Biochemist: An aspartate juts from a helix beside a hydrophobic patch on our target, a CheC-like domain protein from Pseudomonadota.

Target: MANKIQISELQSDAITELLNIGMGHAASSLSNMVGSEVKLSIPSIELLSRAEAARRISIDPYRRVAAIRQRFYGPFWGDALLLLPQDKSLELVRILVKEEAPLEMLMALEQDALTEIGNVILGCCLGSFGNILAHEITSELPVFLTGSAIEILLGNNHSHSSDDIVMFLRMDFILQAKDIEGYVAFILEIASIDKFKAKVDEYFGLS

Starting nanobody: EVQLVESGGGVVQPGGSLRLSCVASRITSSSSSMAWYRQTPGNQRDWLATISSTGGTAYADSVKGRFTVSRDNAKNTVYLQMNSLRPEDTALYYCRDFIRDYWGQGTLVTVSS

Predicted complex (target, then binder):
């Protein structure tokens, strides 16, 4: 099967604008929640295998990642993810605690803290995408995961192959003054990619 | 707005037991980590125990083995079972929604003969 999946320069610009708007809302909400300024990277848009996407998240295949994954549905579908190196996730929990806390306490809170942050970030992004593209997007409850990047991207839910081509949308965030960095990613499966592109074209008046 | 209400405090003899309750209004406690603290006059609040939304627990060394935290998600309630109580456990006991930083008003426990 020839390579027939492509993203035009105009589509890339439009998708970047969509990500910037959605993440801008999420960054504001996160800044309020943690009491610190959040900086965002320029979004990246790539058509990659899942194995290649995992390497974009972590070069070290043994480094553990903490993640919140939220499956979404609508006129297009995929997974929304919030990801951090696991040692950085505990530092983020410490910020939310707003007091000195022993490690045992932080470890017990990690899942709930990341789930709340994921609700804020992923919910804002998906809500903005739905509003901008004028379609309702629904999602499943978030799932907390730990493991290697590839384990997280392949999932337990069947049928994901490391060779599957996906659209990988990524934006990094950094909490100022705390040296905590993380990633927001959206993974669209190959059958969803053309539908997503069509909705983006429709809204931004592309042909 | 979230409100947390503690109950179950009272006077008990050394070696006795009490069970504290913390009821959360207008949220689902299944989505929130909850914690118990206590405070004696003139001191900061001391963390005692935490229970996550999935039932994971952590305890301060001072109460490990004597206190047990549990939850009933259907009732939006978190419990602190306190056994083998000592006079130094006399304090005002608070529950906290840890992520959203809401506190209850506290329930008094007095351990004395």
């Amino acid at each position: 099967m020839a390579n027939k999946i492509q993203i035009s320069e105009l589509q890339s610009d439009a998708i970047t604008e969509l990500l910037n708007i959605g993440m801008g809302h999420a960054a504001s909400s996160l800044s309020n929640m943690v009491g610190s300024e959040v900086k965002l990277s320029i979004p990246s848009i790539e058509l990659l295998s899942r194995a290649e996407a995992a390497r974009r998240i972590s070069i070290d295949p043994y480094r553990r990642v903490a993640a919140i994954r939220q499956r979404f549905y609508g006129p297009f579908w995929g997974d929304a993810l919030l990801l951090l190196p696991q040692d950085k996730s505990l530092e983020l929990v410490r910020i939310l605690v707003k007091e000195e806390a022993p490690l045992e306490m932080l470890m017990a809170l990690e899942q709930d803290a990341l789930t709340e942050i994921g609700n804020v970030i992923l919910g804002c992004c998906l809500g903005s995408f739905g509003n901008i593209l004028a379609h309702e997007i629904t999602s499943e409850l978030p799932v907390f995961l730990t493991g290697s990047a590839i384990e997280i991207l392949l999932g337990n839910n069947h049928s994901h192959s490391s060779d599957d081509i996906v659209m990988f949308l990524r934006m990094d965030f950094i909490l100022q003054a705390k040296d905590i960095e993380g990633y927001v990613a959206f993974i669209l499966e190959i059958a969803s990619i053309d539908k997503f592109k069509a909705k983006v074209d429709e809204y931004f008046g592309l042909s | 707005e979230v409100q947390l209400v503690e109950s179950g405090g009272g006077v008990v003899q050394p070696g006795g037991s009490l069970r504290l309750s913390c009821v959360a209004s207008r949220i689902t406690s299944s989505s929130s980590s909850m914690a118990w603290y206590r405070q004696t006059p003139g001191n900061q609040r001391d963390w005692l125990a935490t229970i996550s939304s999935t039932g994971g627990t952590a305890y301060a060394d001072s109460v490990k083995g004597r206190f047990t935290v549990s939850r009933d998600n259907a009732k939006n309630t978190v419990y602190l079972q306190m056994n083998s109580l000592r006079p130094e456990d006399t304090a005002l006991y608070y529950c906290r929604d840890f992520i959203r930083d809401y506190w209850g008003q506290g329930t008094l426990v007095t351990v004395s003969s």

Structural biologist: That is the target's Asp112, numbering sequentially along each chain. All structures and outcomes here are computed, not measured.

Biochemist: The nanobody's CDR2 Ser52 grazes target Ala108 and Asp112. Ser52→Arg: good idea or bad idea for binding?

Structural biologist: Bad idea; predicted binding drops, and no reliable pose emerges. Arginine could pair with aspartate, but is probably too bulky here.

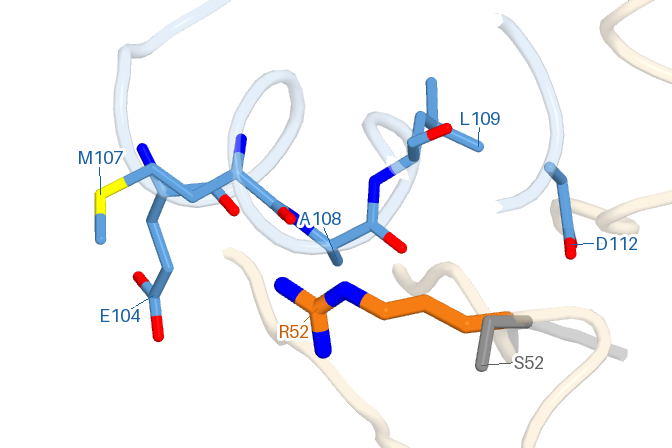
Ser52→Arg overlaid on the earlier pose near target Ala108 and Asp112, with the old side chain gray, the new orange and target residues blue. The close-ups each come from a single predicted structure, whose polar contacts are dashed; some don't hold up in repeat predictions, and the text doesn't count them.

Biochemist: CDR2's Ala58 rests against target Glu104, and CDR3's Phe98 against Val97, Met105 and Leu109. Is Ala58→Val/Phe98→Asp an improvement?

Structural biologist: Yes, a predicted improvement, and the new running best. Val58 still meets Glu104, while Asp98 keeps only Met105. Binder Trp103 reaches target Glu99, but the Ser33 side-chain and Tyr37 hydrogen bonds go, as does Lys64's salt bridge. These contacts don't explain the gain, and neither edit can be credited alone.

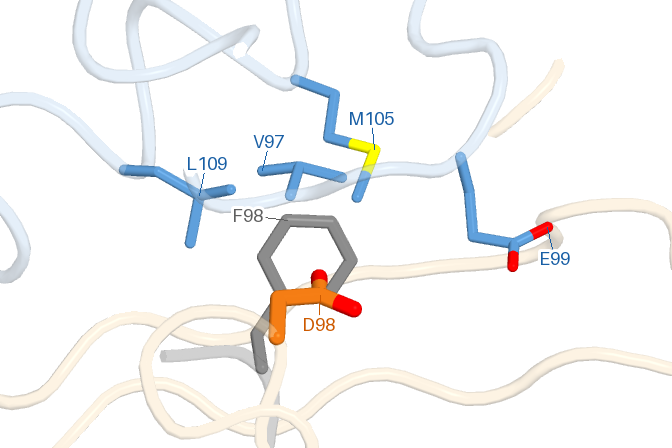
Phe98→Asp with target Val97, Glu99, Met105 and Leu109.

Biochemist: CDR3's Arg96 hydrogen-bonds to the backbone of target Val97. True or false: Arg96→Tyr binds less tightly than the running best.

Structural biologist: True, far less tightly in the prediction, with no dependable pose. A rigid, neutral ring probably cannot replace arginine's flexible hydrogen-bond donor near the target's acidic Glu99.

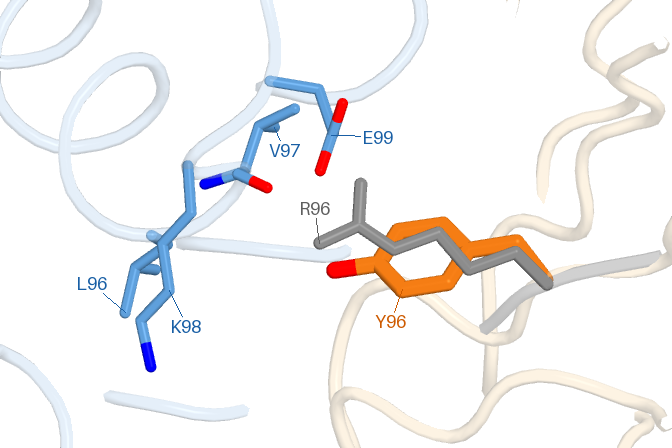
Arg96→Tyr overlaid on the earlier pose near target Val97 and Glu99.

Biochemist: CDR3's Ile99 lies against target Asp112, Ala113 and Glu116. Does Ile99→Gly outperform the running best?

Structural biologist: No, it is predicted to underperform badly, and its placement is uncertain. Glycine likely leaves a gap against the helix and loosens the loop.

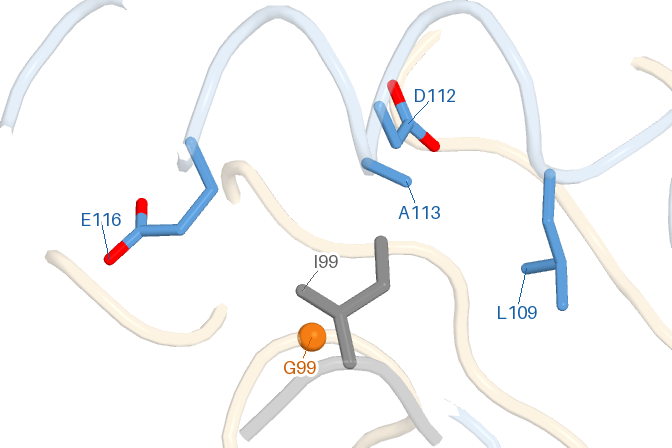
Ile99→Gly overlaid on the earlier pose near target Asp112, Ala113 and Glu116.

Biochemist: Next door, Arg100 leans on target Glu116 and forms a salt bridge with it. Should Arg100→Thr go into affinity maturation?

Structural biologist: No; it seems to undermine predicted binding severely, leaving no convincing pose. Threonine presumably lacks both the reach and the charge for that glutamate.

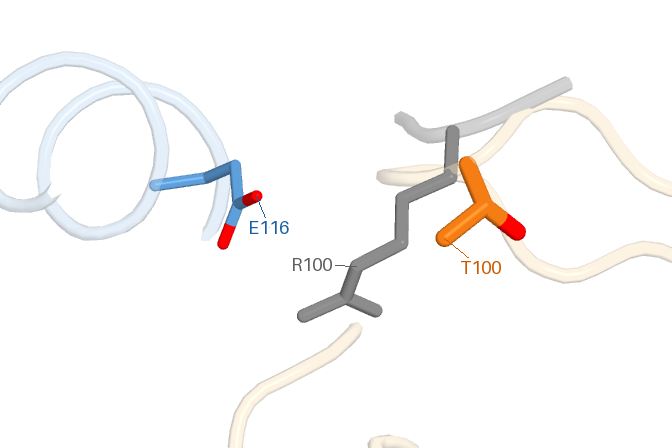
Arg100→Thr overlaid on the earlier pose near target Glu116.

Biochemist: CDR1's Ser32 brushes target Asp112, and our Asp98 touches Met105. Ser32→Thr/Asp98→Val: good idea or bad?

Structural biologist: Good idea; predicted affinity rises, and both edits carry forward. Thr32 remains peripheral, while Val98 settles against target Val97 and Leu109. Binder Trp103 loses its contact, but Ser33 regains its hydrogen bond to Asp112, and Tyr37 and Arg96 bond with target Glu99. Valine plausibly suits this greasy patch better than a charge, though the edits aren't separated.

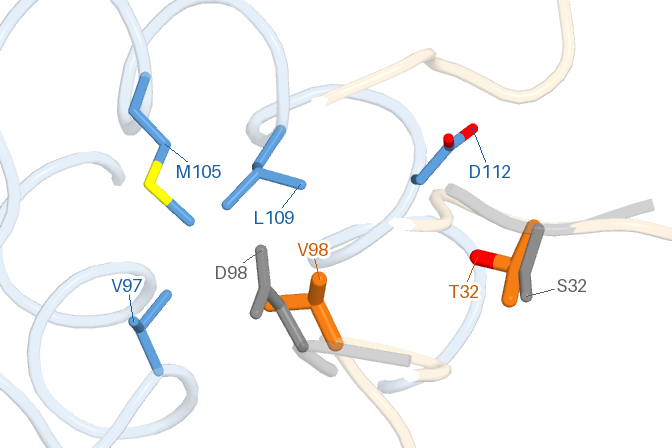
Ser32→Thr/Asp98→Val with target Val97, Met105, Leu109 and Asp112.

Biochemist: CDR2's Gly56 has no consistent target contact. Is Gly56→Val an improvement over the running best?

Structural biologist: No, it is computed to be on par, so glycine stays. Valine only skims target Ala108, probably burying too little to matter.

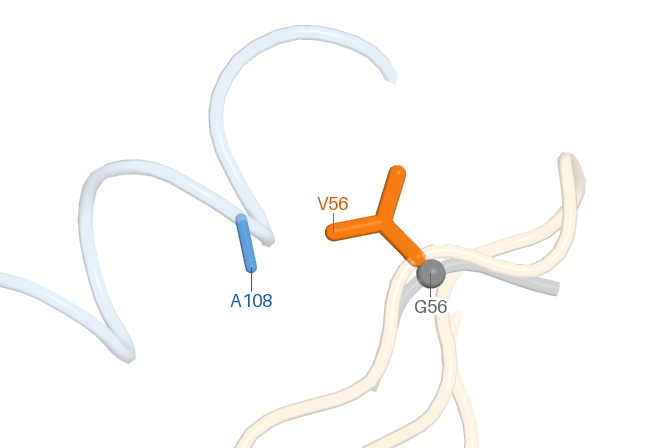
Gly56→Val with target Ala108.

Biochemist: CDR2's Thr50 lightly touches target Met105 and Leu109, while our Ile99 covers Leu109, Asp112, Ala113 and Glu116. True or false: Thr50→Lys/Ile99→Val binds less tightly.

Structural biologist: True; predicted binding is much weaker, without a trustworthy pose. Lysine may force a charge against hydrophobic residues, and valine may underfill isoleucine's space. Either could be responsible.

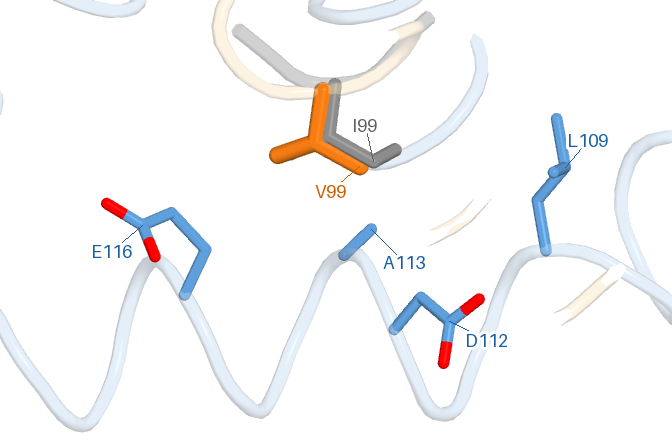
Ile99→Val with target Leu109, Asp112, Ala113 and Glu116.

Biochemist: CDR1's Ser33 sits against target Asp112, hydrogen-bonding through both backbone and side chain. Does Ser33→Gly outperform the running best?

Structural biologist: Yes, it outperforms in the model and takes over. Gly33 keeps only the backbone bond, but binder Thr50 and Val98 now press on target Met105. Removing the side chain may let the surfaces fit more closely, outweighing the lost bond.

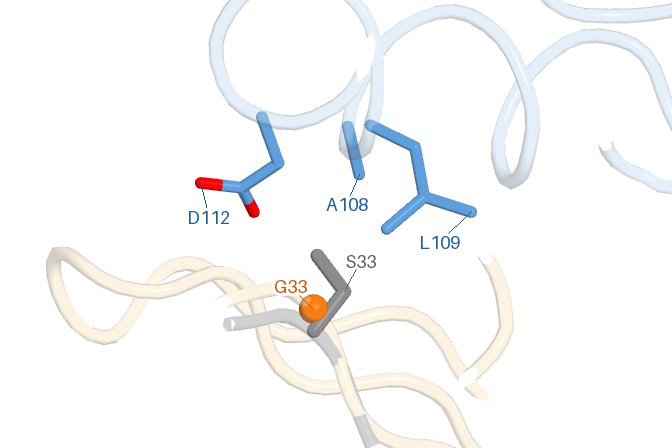
Ser33→Gly with target Ala108, Leu109 and Asp112.

Biochemist: CDR2's Ser53 also bonds to target Asp112 through backbone and side chain, while Gly56 has no regular partner. Should Ser53→Thr/Gly56→Val go into affinity maturation?

Structural biologist: Optional; predicted binding seems unaffected, so neither is kept. Threonine preserves the bonds and adds packing on Asp112, and valine meets target Ala108. The added contacts are probably too peripheral to help.

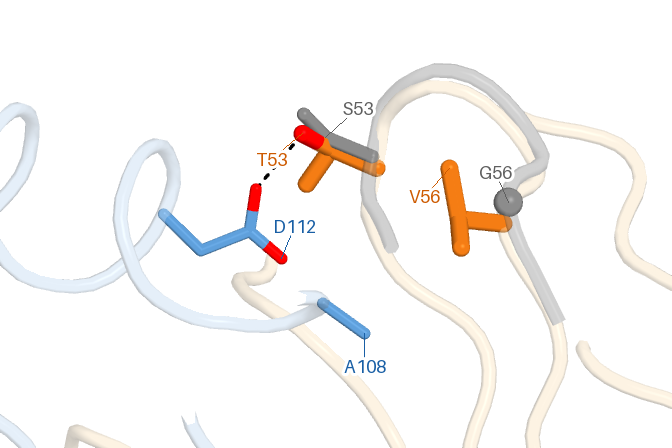
Ser53→Thr/Gly56→Val with target Ala108 and Asp112.

Biochemist: Our Val58 rests on target Glu104. Val58→Leu: good idea or bad?

Structural biologist: Bad idea; modelled binding drops. Leucine reaches target Met105 as well as Glu104, so the contacts alone don't explain it. Perhaps the longer side chain fits awkwardly.

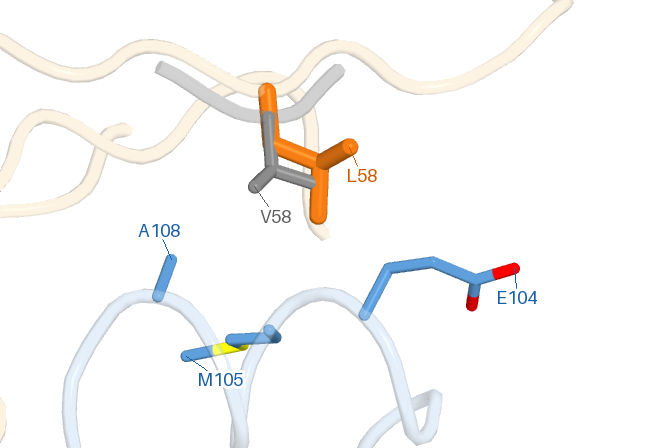
Val58→Leu with target Glu104, Met105 and Ala108.

Biochemist: Our Gly33 and Ser53 both hydrogen-bond to target Asp112. Is Gly33→Ala/Ser53→Thr an improvement?

Structural biologist: No, it's a predicted step backward. Both keep their bonds and add packing on Asp112, but binder Trp47 loses target Pro102, and Val98 loses Met105 and Leu109. Since Thr53 is tolerated alongside Val56, I suspect alanine's methyl props the surfaces apart, though it isn't isolated here.

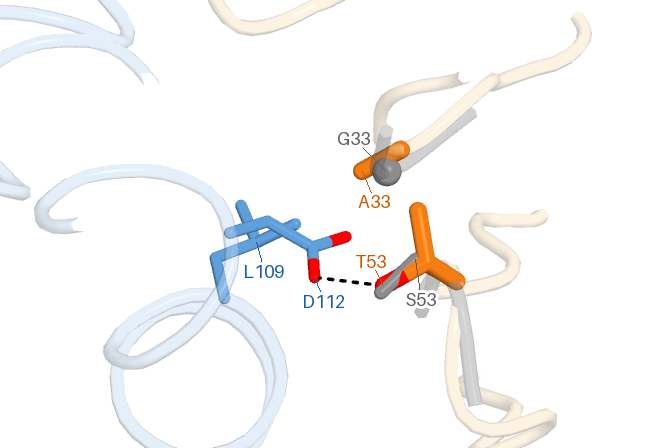
Gly33→Ala/Ser53→Thr with target Leu109 and Asp112.

Biochemist: With Gly33 in place, our Gly56 still lacks a stable contact. True or false: Gly56→Val alone binds less tightly than the running best.

Structural biologist: False; predicted binding is roughly equal, and glycine remains. Valine meets target Ala108 while binder Val98 slips off Met105, perhaps an even trade.

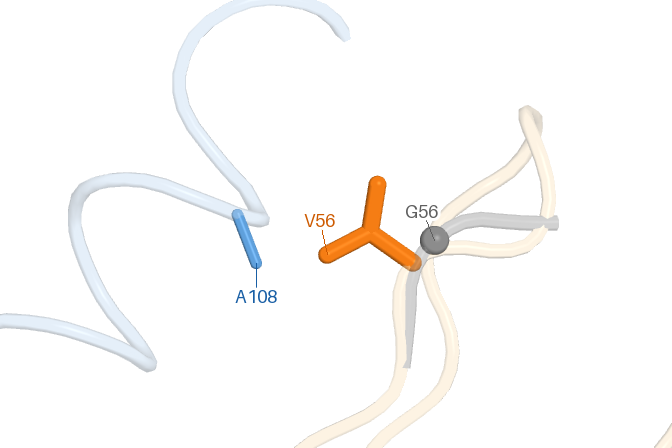
Gly56→Val with target Ala108.

Biochemist: Our Ser53 holds target Asp112, and CDR2's Gly55 has no lasting contact. Does Ser53→Thr/Gly55→Leu outperform the running best?

Structural biologist: No, they are expected to perform alike, so neither edit stays. Threonine again keeps the bonds and rests on Asp112. Leucine finds no steady partner and probably faces solvent.

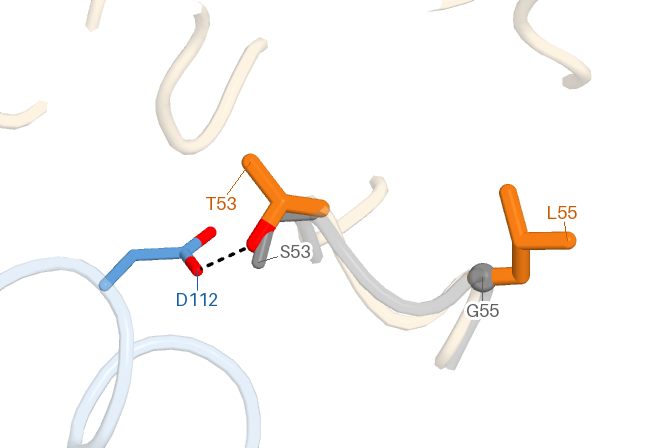
Ser53→Thr/Gly55→Leu with target Asp112.

Biochemist: Our Thr32 grazes target Asp112, and Val58 lies against Glu104. Should Thr32→Ser/Val58→Ala go into affinity maturation?

Structural biologist: No; it seems to undermine predicted binding. Both keep their contacts and binder Ile99 gains target Leu96, but binder Asp101 loses its salt bridge to target Lys98. One or both branched residues may help seat the nanobody; this pairing can't say which.

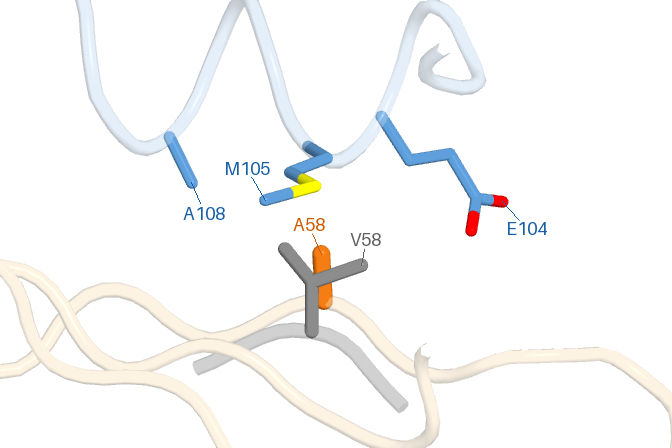
Val58→Ala with target Glu104, Met105 and Ala108.

Biochemist: Which design comes out best overall?

Structural biologist: The one carrying Ser32→Thr/Ser33→Gly/Ala58→Val/Phe98→Val. It is predicted to bind far better than the start, with a confidently modelled interface.

Final nanobody: EVQLVESGGGVVQPGGSLRLSCVASRITSSSTGMAWYRQTPGNQRDWLATISSTGGTVYADSVKGRFTVSRDNAKNTVYLQMNSLRPEDTALYYCRDVIRDYWGQGTLVTVSS

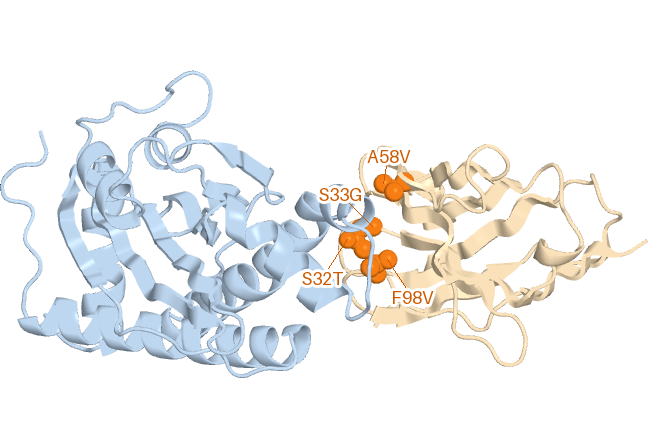
The final complex, target pale blue and binder pale orange, with side chains that differ from the start as orange spheres.

Biochemist: So what does this target want from a binder?

Structural biologist: The predictions favor a snug hydrophobic center ringed by polar anchors. Binder Val98, Thr50 and Trp47 cover the target's patch of Val97, Pro102, Met105 and Leu109, while the full-length side chain of Ile99 lies along the helix. Target Asp112 takes hydrogen bonds from the backbone of binder Gly33 and from a small hydroxyl residue at 53.

Long, positive Arg96 and Arg100 pair with target Glu99 and Glu116, supported by binder Tyr37 at Glu99 and Asp101 at target Lys98. The predictions also lean toward valine at binder position 58, with threonine at 32 possibly contributing.

They disfavor replacing either arginine, shrinking Ile99, putting arginine at 52 or leucine at 58, and probably lysine at 50 or any side chain at 33. Extra hydrophobic bulk at 55 or 56 brings no predicted gain.